Shaping a minibinder against RuvC

A histidine, flanked by glycines, sits in a loop beside a largely hydrophobic stretch of helices. This is our site on RuvC, the crossover junction endodeoxyribonuclease, here from the Patescibacteria group. Every structure and binding effect that follows comes from modelling, and none from measurement.

The target sequence: MRILAIDPGYERLGIAILEKNPGDKKETLLYSDCFKTSAKLAFVTRLSQIGKELERLIDEYQPKALAIETLFFTNNQKTAMCVSEARGVIIYTMASRGLSVHEYNPLQIKIAVTGHGKSDKKQVIAMVPRLIDIKKEIAHDDEYDAIAIGLTCMASEYRKIT

The starting binder, 88 residues long: MDLKTLFEYIDFIVKGVFEMKYDPSVDRIRIRLILLGMEVVLDREPGDRLKATLTDKNGEKKEFYIKLENKSLEEIFEDISEEIQRNA

The predicted pose of the binder on its target:
Amino acid sequence: MRILAIDPGYERLGIAILEKNPGDKKETLLYSDCFKTSAKLAFVTRLSQIGKELERLIDEYQPKALAIETLFFTNNQKTAMCVSEARGVIIYTMASRGLSVHEYNPLQIKIAVTGHGKSDKKQVIAMVPRLIDIKKEIAHDDEYDAIAIGLTCMASEYRKIT
Amino acid sequence: MDLKTLFEYIDFIVKGVFEMKYDPSVDRIRIRLILLGMEVVLDREPGDRLKATLTDKNGEKKEFYIKLENKSLEEIFEDISEEIQRNA
Repeated sequence: MRILAIDPGYERLGIAILEKNPGDKKETLLYSDCFKTSAKLAFVTRLSQIGKELERLIDEYQPKALAIETLFFTNNQKTAMCVSEARGVIIYTMASRGLSVHEYNPLQIKIAVTGHGKSDKKQVIAMVPRLIDIKKEIAHDDEYDAIAIGLTCMASEYRKIT
Repeated sequence: MDLKTLFEYIDFIVKGVFEMKYDPSVDRIRIRLILLGMEVVLDREPGDRLKATLTDKNGEKKEFYIKLENKSLEEIFEDISEEIQRNA
């Protein structure tokens, strides 16, 4: 099973691609990145860049599922209308390419990765390298967040397939 | 409060990221924390308390107790979660 995980954002998009095959003990990280668009570009252009980047990754890695974080009204600094619209582009791009779509709230991700729903971002980030081998330097928290979303999806969905 | 109600509450919150079973024959909740490689077994005990047996990723077991008096379901799960995190 290969999944594409996204920490949705407008300026920065956390992306991770995870794989776990039958017989594997744990997940393999195939790809991760913090994809950025310029705030100086027109809104439509930024959304187009997000869509094109995701199509490129689908073509290269052939994932079967999208894992994405849900938005809640209580996350007002991170739930700008632009982030919501970027989520629409992401979900449309994946669904139109035949990927199943799986959404997770921050509470589920924190519980899955750390065991505690009130854990902070630093605690989630600290746990991620203990759960999956990371062979690169990661500069942006968005990338760690995407990996955490992917791990959560794999924990939830892998049992249903196997 | 009964264990079936606690089970349903935790199951609603975690929405499948833990593997969970309630066994009514022995009134027991079993929680497997898939990513962390841990397990928690919850048994109701006399004296309005909950016995939790936590097995860490190395197979080492700990027991701890939660007093149920004047605690909400959220507070009970938070106490369990704190012990999970401390031993993760």

Residues numbered above 100 belong to the target, and the others to the binder unless noted. Each round makes one or more swaps in the parent sequence, the best design so far.

We begin with the binder's Leu35, a loop residue lying against the target's Ala112, Val113, Leu151 and Ala155. Does L35A help or hurt? Neither, by prediction, so the parent sequence stays. Alanine only grazes the patch, but Leu36 now meets Val113 and Leu131, and Val17 meets Tyr104, which may make up the difference.

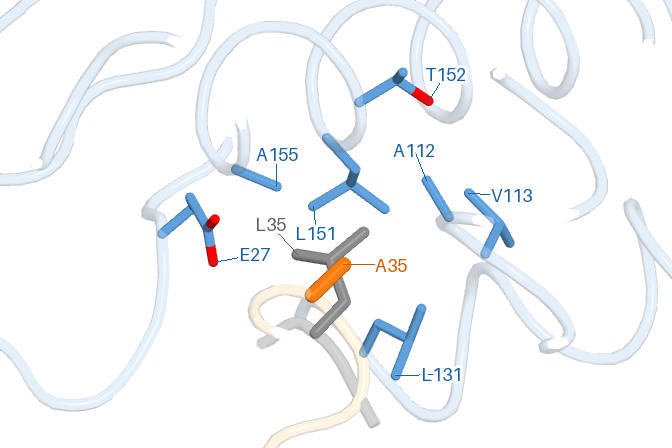
The L35A swap near the target's Ala112, Leu131, Leu151 and Ala155, with the old side chain gray, the new one orange and target residues blue. Dashes in these pictures mark polar contacts in a single prediction; some don't hold up in repeat predictions, and the text doesn't count them.

Val17, in another binder loop, rests on Ala112. Is V17Y likely to hurt the interaction? Yes, it is predicted to hurt badly, and no reliable bound arrangement emerges. A tyrosine ring may simply be too large for a place so close to the target's helix.

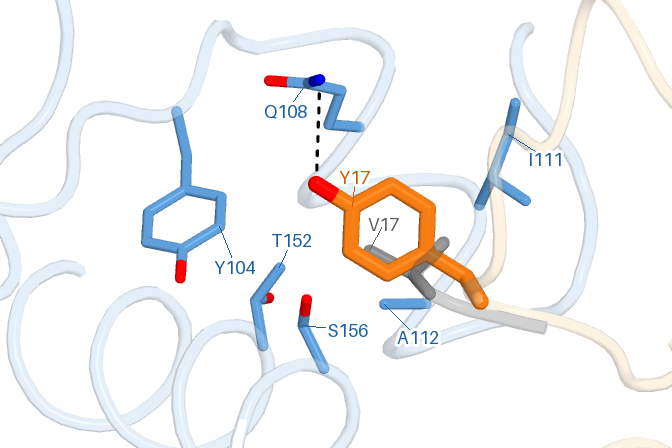
The V17Y swap with the target's Tyr104, Gln108, Ala112 and Thr152.

Ile13, in the binder's first helix, brushes Leu107, Gln108 and Ile111, while Val14 sits on Ile111. Glu19 skims Arg159, and Leu36 lightly touches Ala112 through Gly115, Met127 and Leu131. If the binder carried I13Y+V14N+E19W+L36V, would binding get stronger? No, it is expected to weaken greatly. The complex cannot be modelled with confidence, and we cannot assign blame to any single swap.

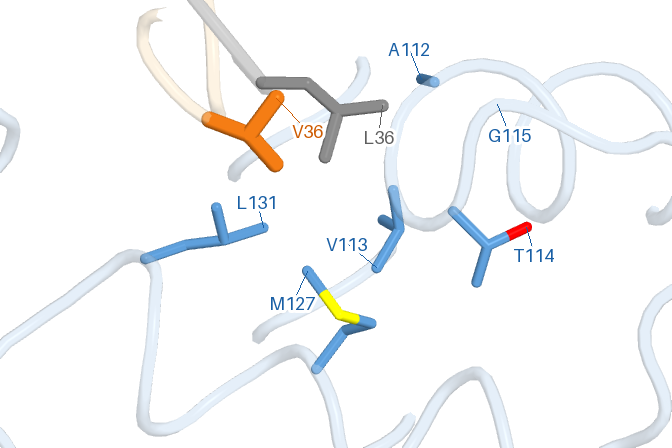
The L36V swap with the target's Val113, Thr114, Met127 and Leu131.

Ile13 still has only its light contacts, and Ser81, in the binder's second helix, leans on His116. Is I13V+S81G worth making? Probably, yes. A gain in binding is predicted, and this becomes the parent sequence. Val13 settles on Leu107, Gly81 just grazes Gly115 and His116, and Leu36 gains Thr114. Smaller side chains may let the surfaces sit closer, though neither swap can claim the credit alone.

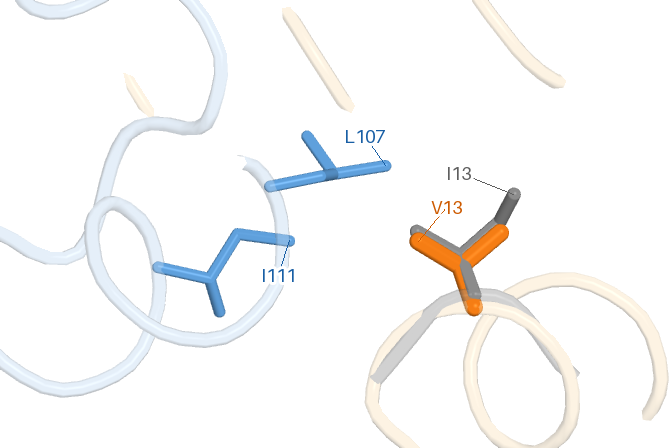
The I13V swap with the target's Leu107 and Ile111.

Glu19, on a binder strand, now has no steady target contact. Does E19T weaken or strengthen binding? It weakens it in the model. Threonine scarcely reaches Arg159, and Leu36 loses Thr114. Its own contacts explain little, though a short, branched side chain might shift the neighboring loop.

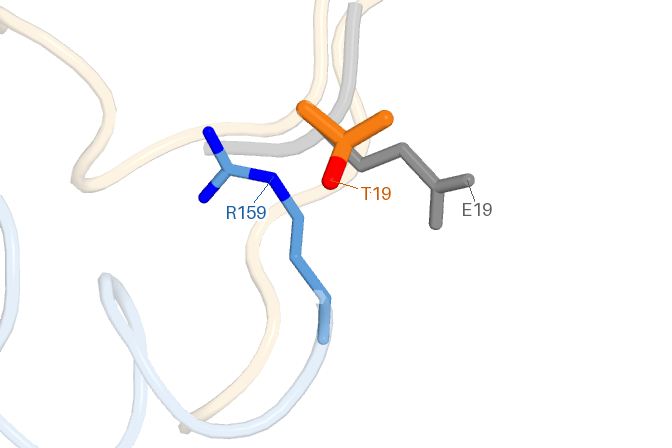
The E19T swap with the target's Arg159.

Return to Val14, the loop residue on Ile111. Does V14Y help or hurt? It is predicted to hurt. Tyrosine reaches both Leu107 and Ile111, but Val13 loses Leu107, and the backbone hydrogen bond from Gly16 switches from Arg159 to Ser156. Despite some new contacts with Gln108, the ring seems to win its place by displacing its neighbors.

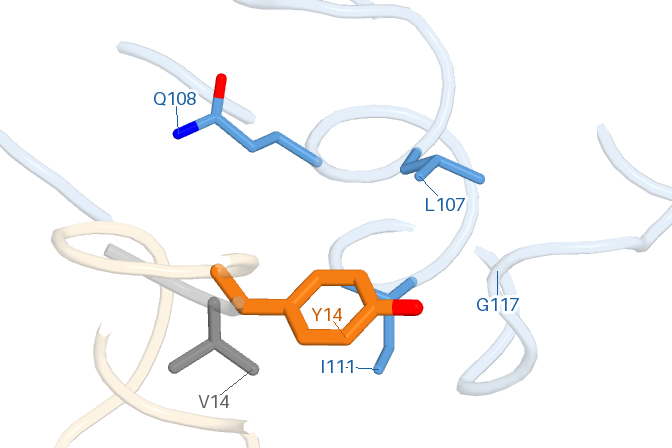
The V14Y swap with the target's Leu107, Gln108 and Ile111.

Further along the second helix, Gln85 lies against His116. Should we expect Q85M to harm the interaction? No, predicted binding stays about the same, and we keep glutamine. Methionine holds on to His116 and adds Thr114 and Gln123. Those partners are polar, so perhaps a greasier side chain earns little among them.

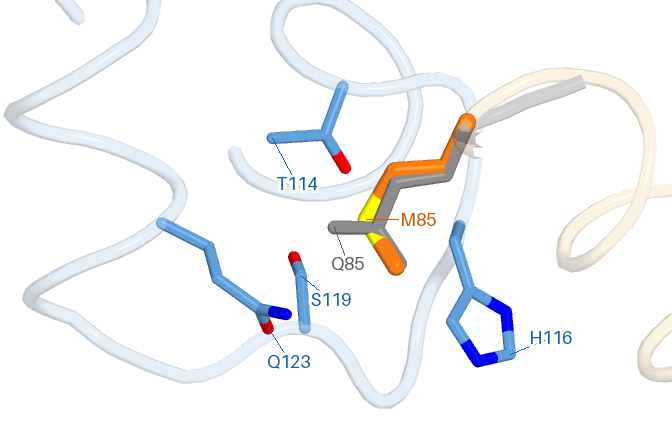
The Q85M swap with the target's Thr114, His116 and Gln123.

Glu78, on the same helix, packs against Lys118 and forms a salt bridge with it. At the binder's tip, the backbone of Ala88 hydrogen-bonds to Arg130. Would E78D+A88E make binding stronger? No, the model has it weakening sharply. Asp78 trades the salt bridge for hydrogen bonding to the backbone of Gly117 and Lys118, while Glu88 pairs with Arg130. Val17 and Glu74 gain contacts, but Val13, Val14 and Lys15 lose their hold on Leu107, Ile111 and Gln108. The new charge pair may come at the price of a shifted binder.

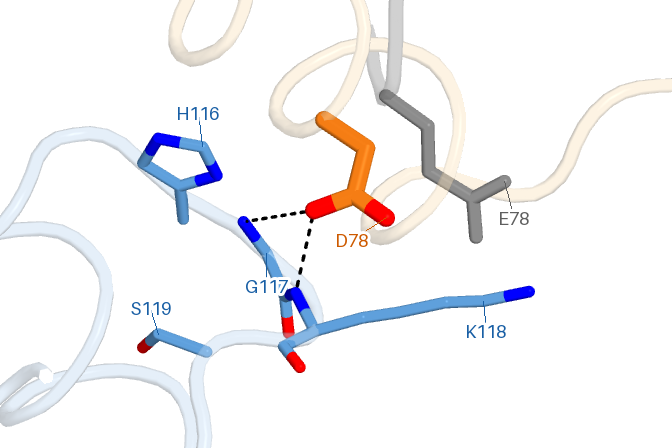
The E78D swap with the target's His116, Gly117 and Lys118.

Consider Ile34, a loop residue resting on Ala155 and Arg159. Is I34V worth it? Not for binding, as little change is expected, and isoleucine stays. Valine keeps Ala155 but gives up Arg159, and Leu36 slips off Thr114. Those lost contacts apparently contribute little on their own.

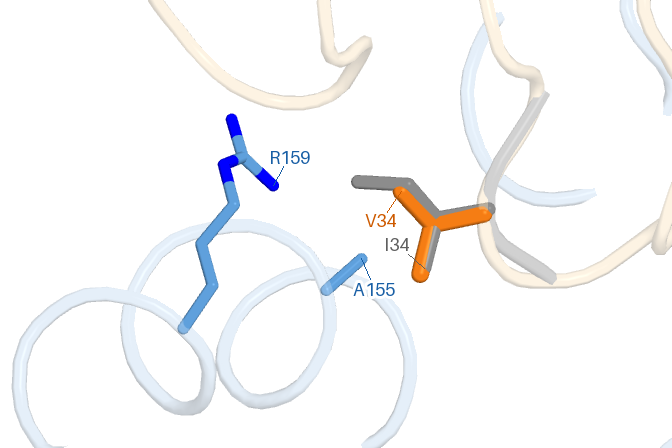
The I34V swap with the target's Ala155 and Arg159.

Now take Leu36 itself, which sits on Thr114. Does L36E weaken or strengthen binding? The prediction is a severe weakening, with no dependable placement of the binder. A likely reason is that glutamate would bury a charge near the nonpolar Val113, Met127 and Leu131.

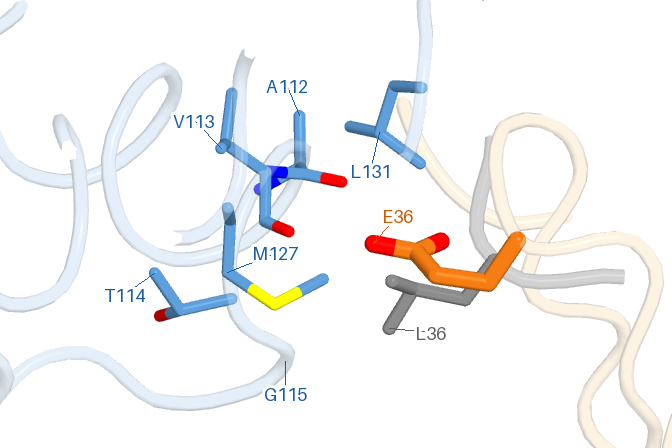
The L36E swap with the target's Val113, Thr114, Met127 and Leu131.

Next door, Leu35 currently nestles among Ala112, Val113, Leu131, Leu151 and Ala155. Does L35Y help or hurt? It hurts a great deal in the model. Tyrosine hydrogen-bonds to the target's Glu27 and the backbone of Leu151, but leaves Ala112 and Val113, and Ala88 loses its bond to Arg130. Since alanine was tolerated, the trouble is probably excess bulk, which new hydrogen bonds cannot repay.

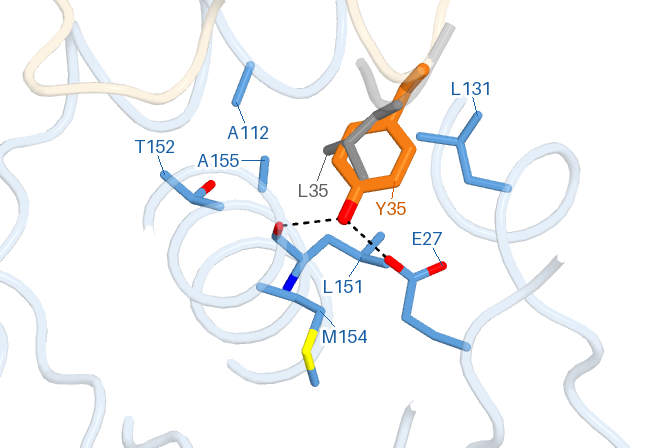
The L35Y swap with the target's Glu27, Leu131, Leu151 and Ala155.

The loop residue Phe18 lies on Ile111, and Glu78 still pairs with Lys118. Is F18L+E78D likely to damage the interaction? Yes, heavily, by prediction. No trustworthy complex appears, so we have no contacts to explain the loss. Both swaps trim a side chain, and we cannot separate their effects.

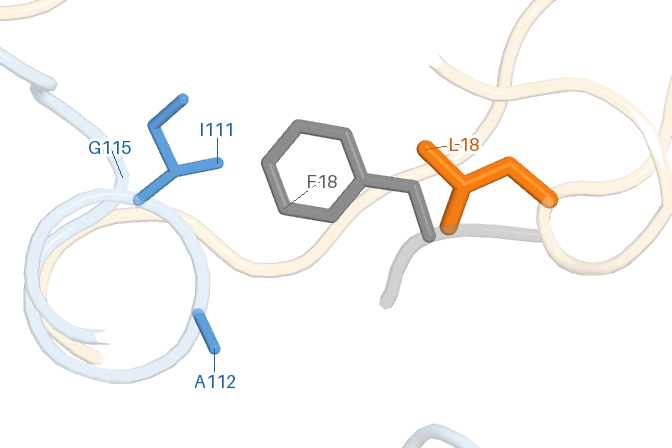
The F18L swap, with the variant laid onto the parent sequence's pose, beside the target's Ile111, Ala112 and Gly115.

Back to Leu36 and its contact with Thr114. With L36F, would the binder hold more tightly? No, it is expected to hold more weakly. Phenylalanine spreads over Val113, Thr114, Gly115, Met127 and Leu131, yet Ile34 loses Ala155 and Leu35 loses Val113. Even moving Lys57 away from the like-charged Arg130 does not offset this. The ring probably levers its own loop out of place.

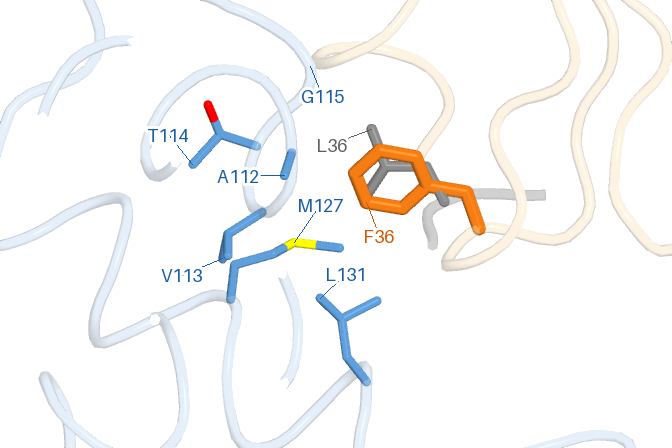
The L36F swap with the target's Val113, Thr114, Gly115, Met127 and Leu131.

Leu35 remains in its hydrophobic patch between Ala112 and Ala155. Is L35F worth a try? Probably not, since binding is predicted to fall steeply and the binder finds no convincing position. Phenylalanine lacks tyrosine's hydroxyl and also fares poorly, which points to the ring as the problem.

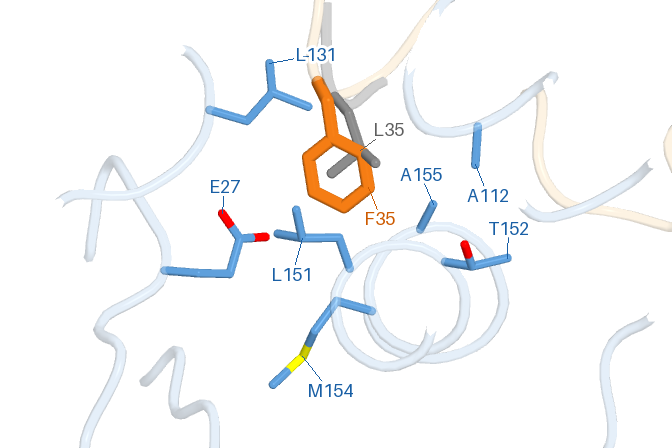
The L35F swap with the target's Ala112, Leu131, Leu151 and Ala155.

Lys15, in the loop after the first helix, lies along Gln108. Does K15G weaken or strengthen binding? It strengthens it in the model, giving us a new parent sequence. Glycine merely brushes Gln108 and Ser156, and Leu35 loses Leu131, so contacts do not explain the gain. Glycine may let the loop turn more easily, or removing a positive charge may suit a site bordered by Arg159.

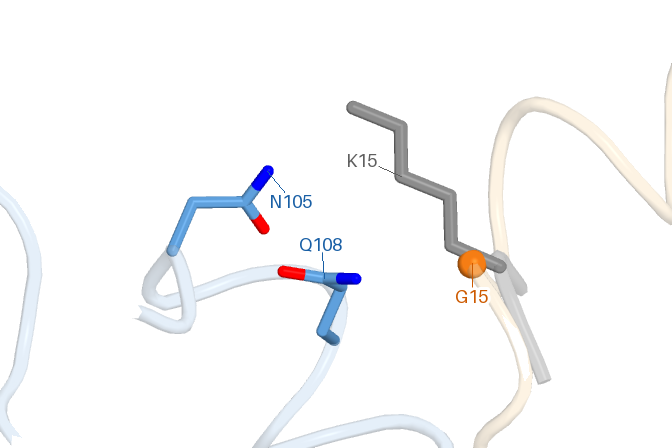
The K15G swap with the target's Asn105 and Gln108.

In this parent sequence, Glu19 just skims Arg159. Does E19Q help or hurt? Neither, as computed, so glutamate stays. Glutamine makes the same faint contact, and Leu35 regains Leu131. The negative charge seems dispensable, suggesting that threonine's earlier cost had more to do with shape.

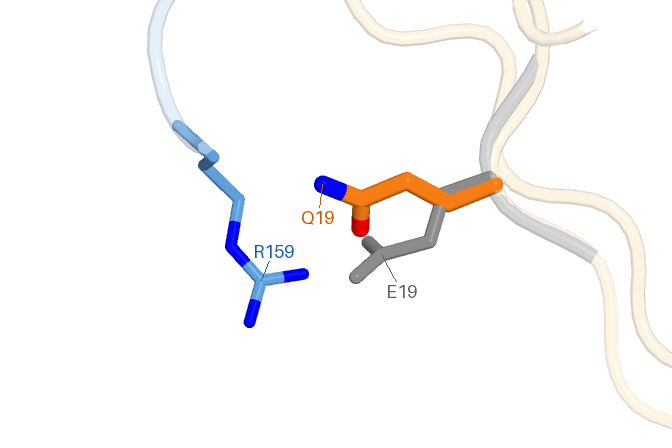
The E19Q swap with the target's Arg159.

Val14 and Phe18 both rest on Ile111, and the backbone of Val14 bonds to Gln108. Glu78 pairs with Lys118, and the backbone of Ala88 bonds to Arg130. Is V14A+F18L+E78D+A88Q likely to hurt? No, it is actually predicted to help, and all four swaps are kept. Ala14 and Leu18 stay on Ile111, and although the bond to Gln108 goes, Leu18 and Gly16 gain backbone bonds to Arg159 and Ser156. Asp78 retains the salt bridge and adds His116. Gln88 keeps Arg130, lies on Met127 and hydrogen-bonds to the backbone of Thr114, while Ile84 leaves Gly115.

Notice that F18L+E78D fared very badly before. Its effect appears to depend on its company, now including Gly15, Ala14 and Gln88, and no single swap can be credited.

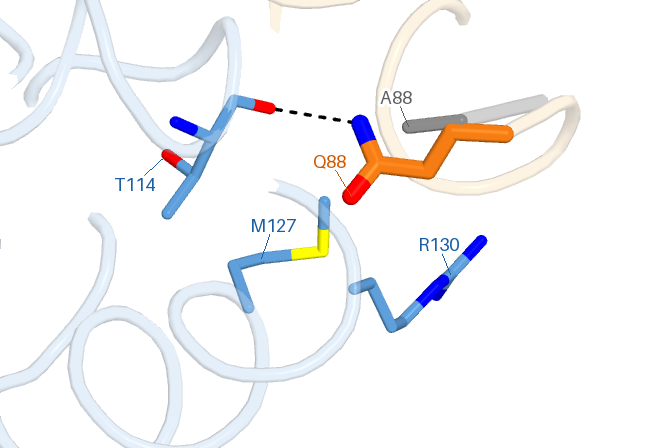
The A88Q swap with the target's Thr114, Met127 and Arg130.

That design is the best overall. It carries I13V+V14A+K15G+F18L+E78D+S81G+A88Q, has a confidently modelled interface, and is predicted to bind far better than the starting binder.

Its sequence: MDLKTLFEYIDFVAGGVLEMKYDPSVDRIRIRLILLGMEVVLDREPGDRLKATLTDKNGEKKEFYIKLENKSLEEIFDDIGEEIQRNQ

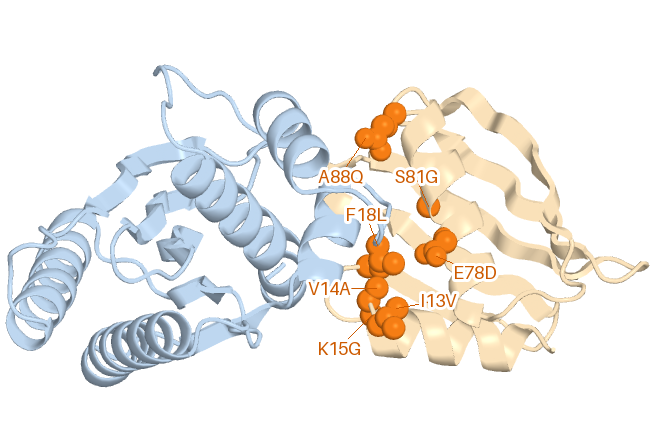
The whole final complex, with the target pale blue, the binder pale orange and side chains that differ from the start as orange spheres.

So what does this target want? The predictions favor compact nonpolar side chains at binder positions 13, 14, 17 and 18, covering Leu107, Ile111 and Ala112, with glycine at 15 and the loop's backbone bonding to Ser156 and Arg159. They favor aliphatic residues at 34 to 36, against Ala155, Leu151, Val113 and Thr114, with room to go smaller at 34 and 35.

Around His116 and Lys118, the favored design offers acids at 74 and 78 for the lysine, and Glu82 and Gln85 against the histidine. It also has Phe77 on Ile111, glycine at 81 and a neutral glutamine at 88, though these were never tested singly.

The predictions argue against aromatic rings at 14, 17, 35 and 36, a negative charge at 36, and threonine at 19. Above all, they discourage enlarging one side chain for extra contacts when its neighbors must give up theirs.